Side-chain requirements of a nanobody against a DNA repair methyltransferase

The site considered here, on methylated-DNA–[protein]-cysteine S-methyltransferase, poses a problem of mixed chemistry. Its loops and adjoining helix set greasy leucines and isoleucines beside charged lysines and exposed backbone, so a binder must cover nonpolar surface without stranding polar groups. The effects described below are not measurements: they come from evaluating the interface in computationally predicted structures.

Target: MTNFSEHALEVTKRIPKGKVATYADIAKAAGSPKAARAVGSALRKNKNLIIIPCHRVVRSDGFVGCYSGKGDKTGLLVAEGVAVVNGRVELARYKCRLEQIID

Starting nanobody: QVQLQESGGGLVQAGGSLRLSCAASGNDFRILLGGWYRQAPGKEREFVASIEEGGDTNYADSVKGRFTISRDNAKNTVYLQMNSLKPEDTAVYYCAVIAKPLSGGAPADVYWGQGTQVTVSS

Structure prediction before any mutation:
Amino acid sequence: MTNFSEHALEVTKRIPKGKVATYADIAKAAGSPKAARAVGSALRKNKNLIIIPCHRVVRSDGFVGCYSGKGDKTGLLVAEGVAVVNGRVELARYKCRLEQIID
Amino acid sequence: QVQLQESGGGLVQAGGSLRLSCAASGNDFRILLGGWYRQAPGKEREFVASIEEGGDTNYADSVKGRFTISRDNAKNTVYLQMNSLKPEDTAVYYCAVIAKPLSGGAPADVYWGQGTQVTVSS
């Protein structure tokens, strides 16, 4: 695991329950603002889903991602009180502030 | 609230087997994700295995093929069958769940057990 991947996972831990962050937000907070795709790779490889809440990371348009029915990001978000409509989260309502996940 | 009680730990010779159980109790709830973690002395707690509500499983590379996670929804219990045990599997094993209370509208949360010692002798 690279140092950036480790930082991205550490930043992801800080996303509050009931909130989301975008891949770009994680990339900025992890020190490489242009590396949103690398954030996606780090989160996809992460198996530690109870400690690292990868389900709280969404696209910049609010899209949660493909529903598999089993590692269901949508189901976890809804269970935490985040509304998901047509596969998307309303970022104006649910996106955490960058300050909450930096450092 | 959900309470977790682990059992099944102990001392076993290398090559042996143990089965850990994690019984979840409390007022009406669903287990959305069940998992096992472990912590050896001087090390960080590490992921071992997880099982989703629909039955899909995931494993740390170090235990894949030797450990099997399962769940019994009727008993609200998560199991870890540990076969071909090695001295490096020695650790305190912690059960964890993401659970959604069904009453009161409370959001899902993470619950942890207190841990059970597994010691594998050579």

Numbering runs sequentially along each chain. Each variant is built on and compared with the template, the best design so far. Mutations come in pairs, so their individual effects generally cannot be separated.

With valine in place of Tyr59 in CDR2 and tyrosine in place of Pro107 in CDR3, predicted binding is much weaker. In the template, the backbone of Tyr59 hydrogen-bonds to target Lys47, and Pro107 rests against target Glu80. The variant has no reliable pose; losing proline's rigidity may contribute.

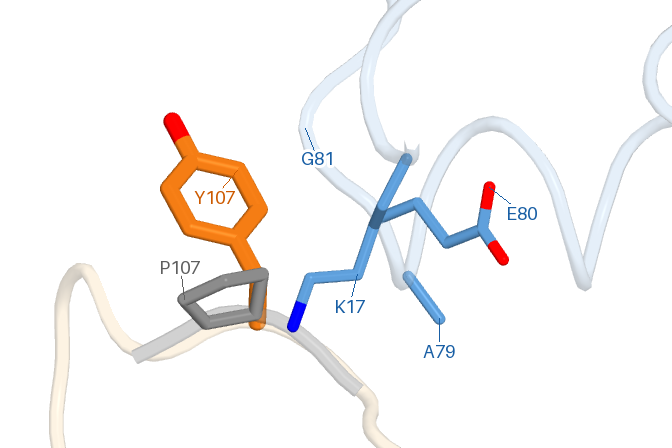
Tyrosine in place of Pro107, overlaid on the template's pose near target Lys17, Ala79 and Glu80, with the old side chain gray, the new one orange and the target blue. The close-ups each come from a single predicted structure, whose polar contacts are dashed; some don't hold up in repeat predictions, and the text doesn't count them.

Phenylalanine in place of Tyr59 and asparagine in place of Asp109 in CDR3 give a predicted loss. Phe59 only grazes target Lys47, and neutral Asn109 lies against target Ala79 instead of forming a salt bridge with Lys17. The binder shifts, gaining salt bridges elsewhere, but its Leu32 leaves target Leu76 and its Tyr37 leaves target Asn48. The acid may help hold the original orientation.

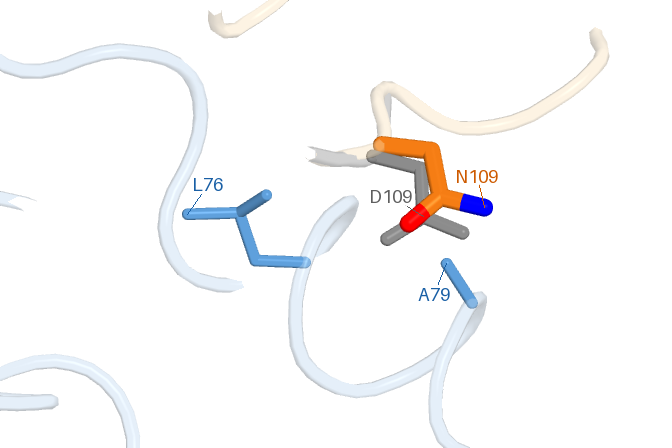
Asparagine in place of Asp109 near target Leu76 and Ala79, with the old binder overlaid on the new pose.

Phenylalanine in place of Leu33 in CDR1, with threonine in place of Val97 in CDR3, makes a far poorer predicted binder. Leu33 ordinarily packs against target Leu49 and Ile50, whereas Val97 hardly reaches Ile50. No dependable pose emerges, possibly because a rigid ring fits these branched side chains badly.

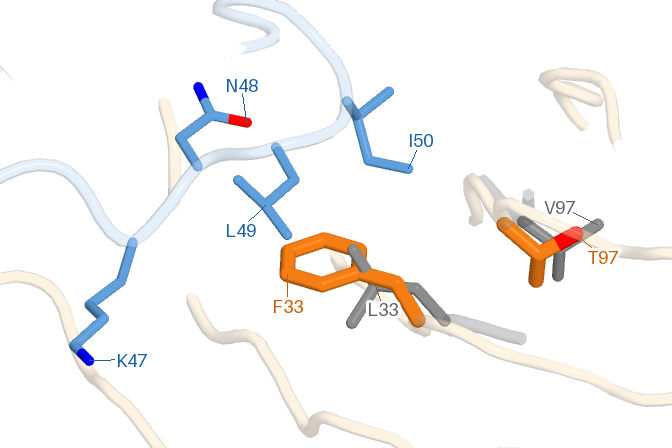
Phenylalanine in place of Leu33 and threonine in place of Val97, with target Lys47 to Ile50.

When CDR3 takes phenylalanine in place of Ala96 and glycine in place of Ala108, the modelled interaction gets much weaker. Ala96 sits against target Ile50, while Ala108 touches target Ala79 and makes backbone hydrogen bonds to it and Lys17. Crowding at the first position or flexibility at the second could explain the uncertain placement.

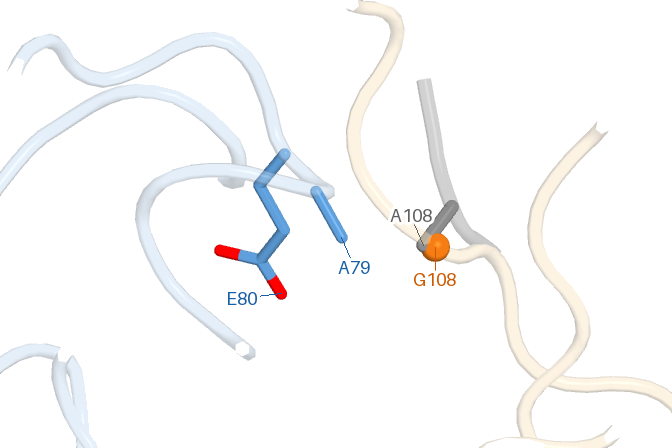
Glycine in place of Ala108, overlaid on the template's pose near target Ala79 and Glu80.

Phenylalanine in place of Leu33 returns with leucine in place of Ile98 in CDR3, for a large predicted loss. Both original residues touch target Ile50, and the variant cannot be placed reliably. Since both replacements are hydrophobic, shape seems to matter here as well as greasiness.

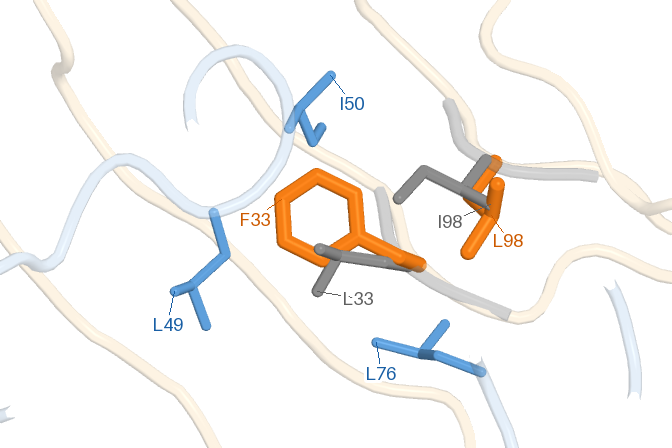
Phenylalanine in place of Leu33 and leucine in place of Ile98, overlaid on the template's pose near target Leu49, Ile50 and Leu76.

With leucine in place of Glu52 and phenylalanine in place of Tyr59, both in CDR2, predicted binding is weaker. Leu52 packs against target Lys70 and Gly71 but lacks glutamate's hydrogen bond to the Gly71 backbone. Phe59 keeps its backbone bond to target Lys47. A bulky nonpolar group may suit this polar loop poorly, although Phe59 could also be responsible.

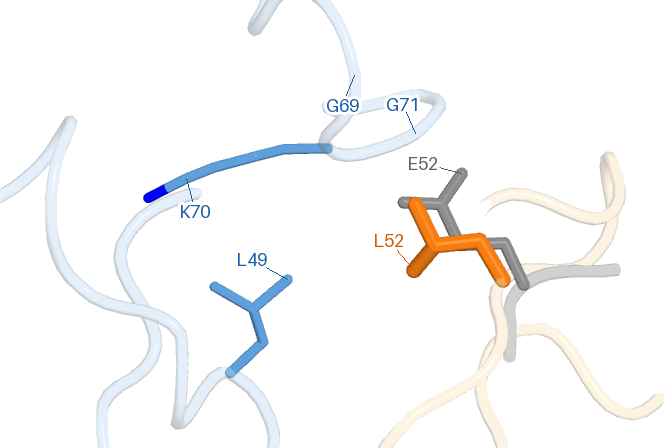
Leucine in place of Glu52, with target Leu49, Gly69, Lys70 and Gly71.

Valine in place of Leu32 in CDR1 and glycine in place of Pro107 make the modelled interaction far weaker. The original residues meet the target helix at Leu76 and Glu80, respectively. Shortening one and loosening the other may remove support there, though no clear pose is available to show it.

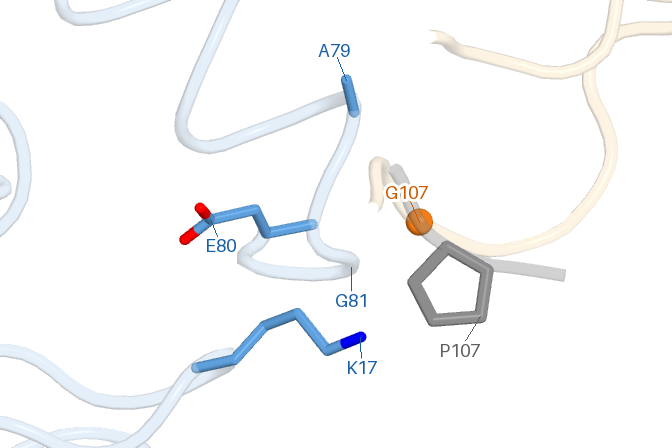
Glycine in place of Pro107, overlaid on the template's pose near target Lys17, Ala79 and Glu80.

Combining valine in place of Leu32 with proline in place of Tyr59 brings a large predicted loss. The pose is again unresolved. Valine may fall short of target Leu76, and proline could distort the backbone that binds target Lys47.

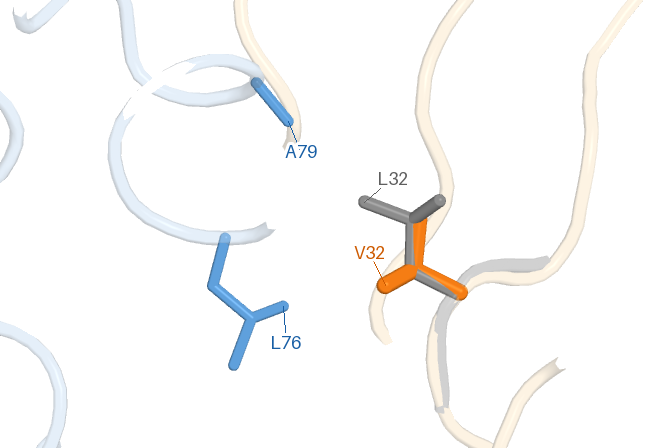
Valine in place of Leu32, overlaid on the template's pose near target Leu76 and Ala79.

Tryptophan in place of Ala96 and tyrosine in place of Val110, both in CDR3, yield a much poorer predicted binder. The compact originals both contact target Ile50. No convincing complex is found, suggesting too little room for the rings.

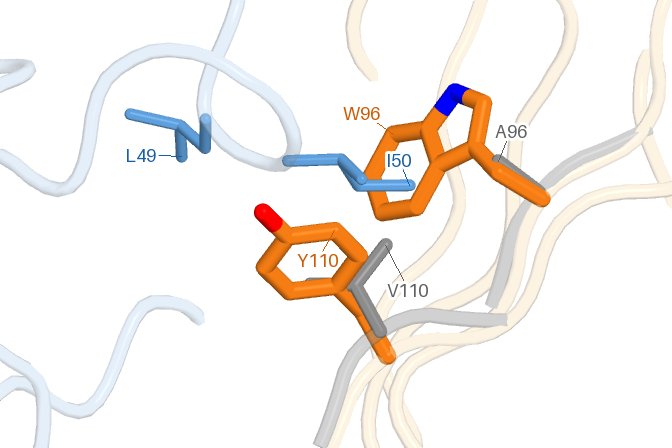
Tryptophan in place of Ala96 and tyrosine in place of Val110, overlaid on the template's pose near target Leu49 and Ile50.

With glutamate in place of Leu33 and serine in place of Gly35 in CDR1, predicted binding is far weaker. Leu33 covers target Leu49 and Ile50, and Gly35 just brushes the latter. The variant has no trustworthy pose; burying a charge against these hydrocarbons would probably be costly.

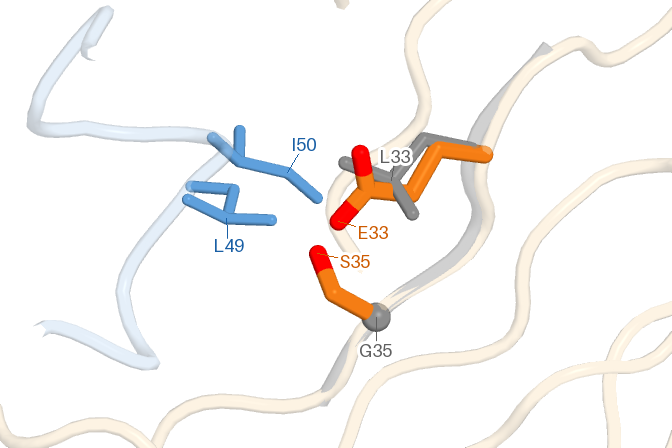
Glutamate in place of Leu33 and serine in place of Gly35, overlaid on the template's pose near target Leu49 and Ile50.

Tyrosine in place of both Pro107 and Ala108 produces a large predicted loss. This segment normally lies against target Ala79 and Glu80, close enough for backbone hydrogen bonding. The placement becomes uncertain, perhaps because the rings prevent that approach.

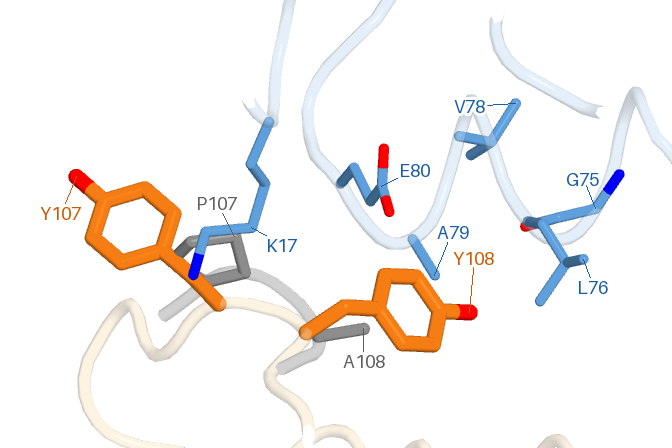
Tyrosine in place of Pro107 and Ala108, overlaid on the template's pose near target Lys17, Leu76, Ala79 and Glu80.

Given asparagine in place of Gly54 in CDR2 and glycine in place of Ile98, the modelled interaction gets much weaker. Gly54 has no lasting target contact, so stripping away the side chain that meets target Ile50 is the likelier cause, though no firm pose confirms this.

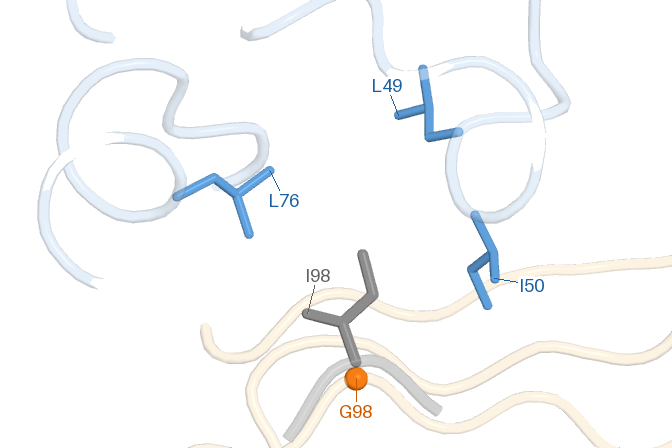
Glycine in place of Ile98, overlaid on the template's pose near target Leu49, Ile50 and Leu76.

Phenylalanine in place of Pro107 and aspartate in place of Ala108 make a far poorer predicted binder. Its orientation is undetermined. In the template's geometry, these mutations would bring bulk and negative charge near target Ala79 and the already acidic Glu80, a plausible mismatch.

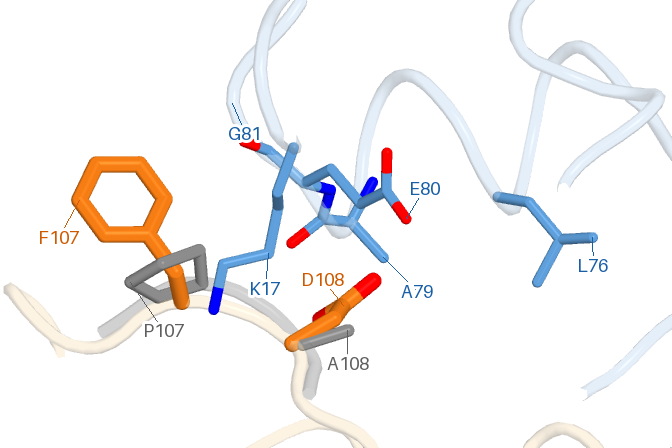
Phenylalanine in place of Pro107 and aspartate in place of Ala108, overlaid on the template's pose near target Lys17, Ala79 and Glu80.

With threonine in place of Asp28 in CDR1 and aspartate in place of Asn58 in CDR2, predicted binding is stronger. Neither residue at position 28 steadily touches the target. Asp58 keeps asparagine's packing against target Lys47 and adds salt bridges to Lys47 and Lys70. These may outweigh the loss of Glu52's packing on target Gly71 and Ala108's bond to target Lys17. This variant becomes the template.

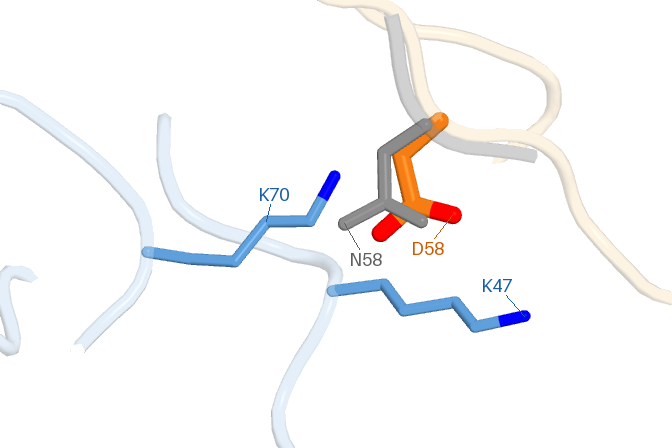
Aspartate in place of Asn58, with target Lys47 and Lys70.

Alanine in place of both Gly34 in CDR1 and Glu52 gives a predicted gain. Ala34, like the glycine, scarcely touches target Ile50, and Ala52 gives up the hydrogen bond to target Gly71, which thus appears dispensable. Ala108 recovers its bond to target Lys17, but Asp109 stops packing against that lysine and Asp58 loses its bridge to target Lys70. The contacts do not clearly explain the gain. Both alanines are carried forward.

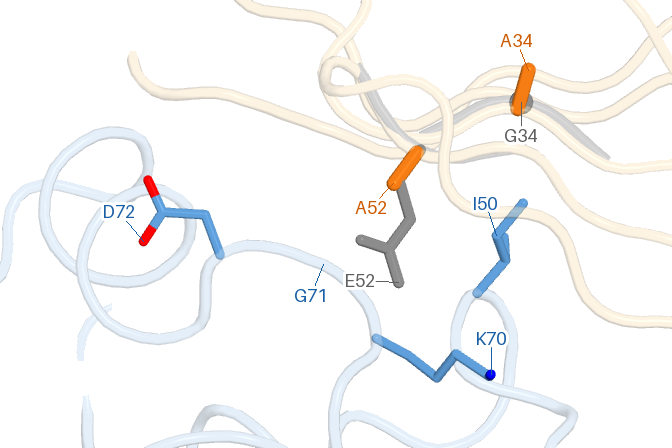
Alanine in place of Glu52 and Gly34, with target Ile50, Lys70, Gly71 and Asp72.

With asparagine in place of both Thr57 and Asp58 in CDR2, the modelled interaction gets stronger. Position 57 makes only glancing contact, now with target Gly69 rather than Lys70. The restored Asn58 trades the salt bridge with target Lys47 for a hydrogen bond to the Gly69 backbone. Binder Asp56 now packs on target Gly69 and bonds to the Gly71 backbone, and Asp109 again packs on target Lys17. A better fit to the glycine-rich loop may outweigh the lost charge pair. Both mutations enter the template.

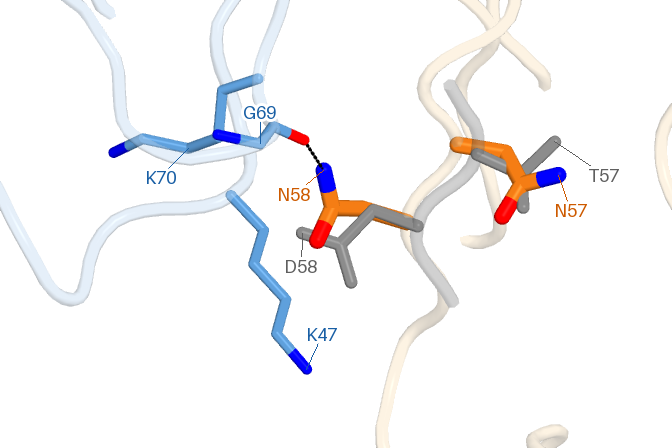
Asparagine in place of Thr57 and Asp58, with target Lys47, Gly69 and Lys70.

Phenylalanine in place of Asp56 and glycine in place of Asp109 leave predicted binding much weaker. Phe56 still touches target Lys70 but loses Gly69 and the bond to Gly71, while Gly109 cannot form the salt bridge with target Lys17. Binder Leu32 also parts from target Ala79. Removing polar anchors from separate loops probably accounts for the loss.

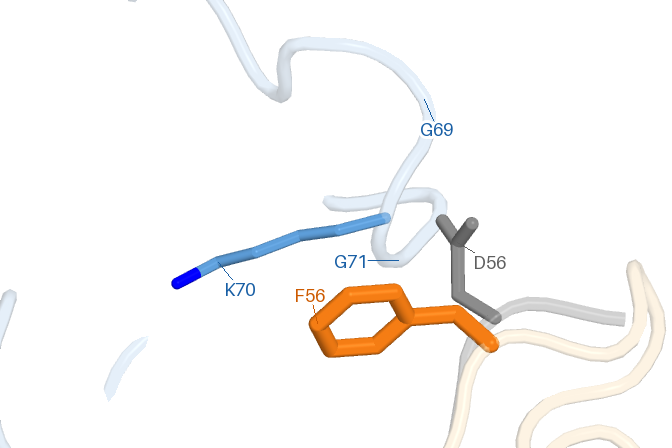
Phenylalanine in place of Asp56, with target Gly69, Lys70 and Gly71.

Methionine in place of Leu33 and leucine in place of Val110 result in a large predicted loss. Met33 still meets target Leu49 and Ile50, but Leu110, although larger than valine, only skims Ile50. Binder Leu32, Asp56 and Asn58 lose contacts with target Ala79, Lys70 and Gly69, respectively, suggesting that small changes of shape spread across the interface.

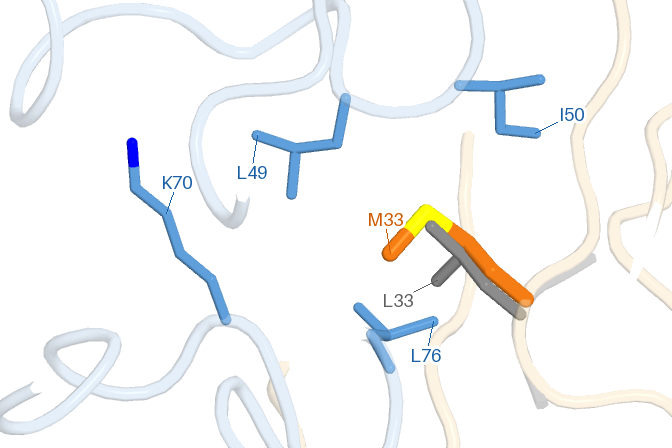
Methionine in place of Leu33, with target Leu49, Ile50, Lys70 and Leu76.

Histidine in place of Tyr59 and threonine in place of Asp109 make a much poorer predicted binder. The original residues bond to target Lys47 and Lys17, respectively. No reliable pose is obtained, but threonine, like asparagine and glycine before it, lacks the charge to pair with Lys17.

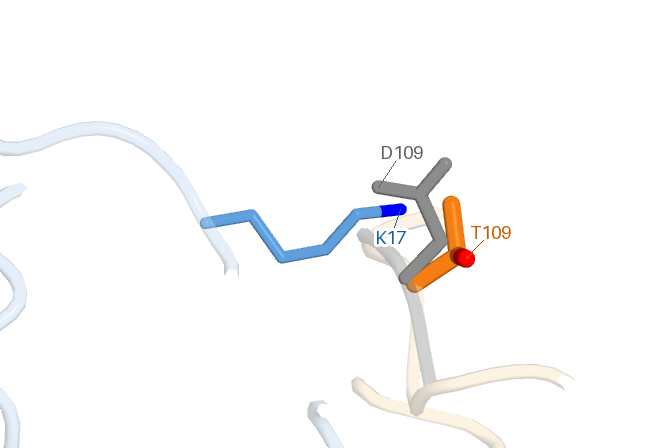
Threonine in place of Asp109, overlaid on the template's pose near target Lys17.

The best design is therefore the standing template, with threonine in place of Asp28, alanine in place of Gly34 and Glu52, and asparagine in place of Thr57; position 58 is back to asparagine. Its predicted binding is far stronger than the starting nanobody's, and its interface is modelled with confidence.

Final nanobody: QVQLQESGGGLVQAGGSLRLSCAASGNTFRILLAGWYRQAPGKEREFVASIAEGGDNNYADSVKGRFTISRDNAKNTVYLQMNSLKPEDTAVYYCAVIAKPLSGGAPADVYWGQGTQVTVSS

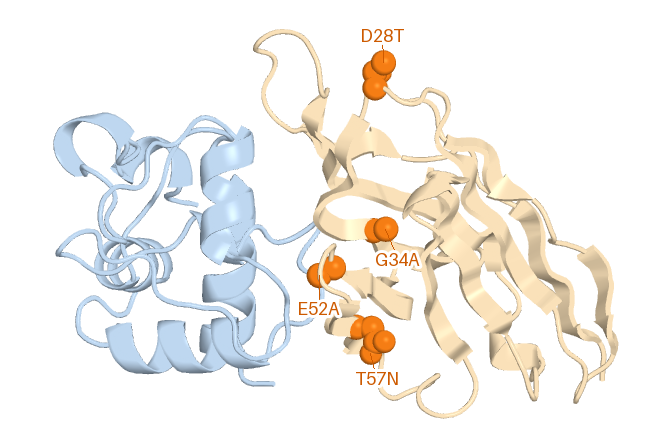
The final complex, with the target pale blue, the binder pale orange and side chains that differ from the start as orange spheres.

The predictions favor a closely fitted hydrophobic center. Binder Leu33, Ala96, Ile98 and Val110 surround target Ile50, while framework Tyr37, Phe47 and Trp112, never varied, cover target Lys47, Asn48 and Ile51. Against the target helix, the preferred residues are Leu32, rigid Pro107 and small Ala108.

Around this center, the models favor binder Asp109 opposite target Lys17, Tyr59 and Asp61 at target Lys47, and polar Asp56 and Asn58 along the backbone of target Gly69 to Gly71, with small Ala52 alongside. Aspartate at position 58 also appears in a predicted gain, so the best choice there may depend on its neighbors. Although the paired mutations leave individual causes uncertain, the predictions argue against adding rings or charge around target Ile50, reshaping its aliphatic partners, enlarging or loosening the binder's Pro107–Ala108 segment, replacing Tyr59, and removing the acid that meets target Lys17.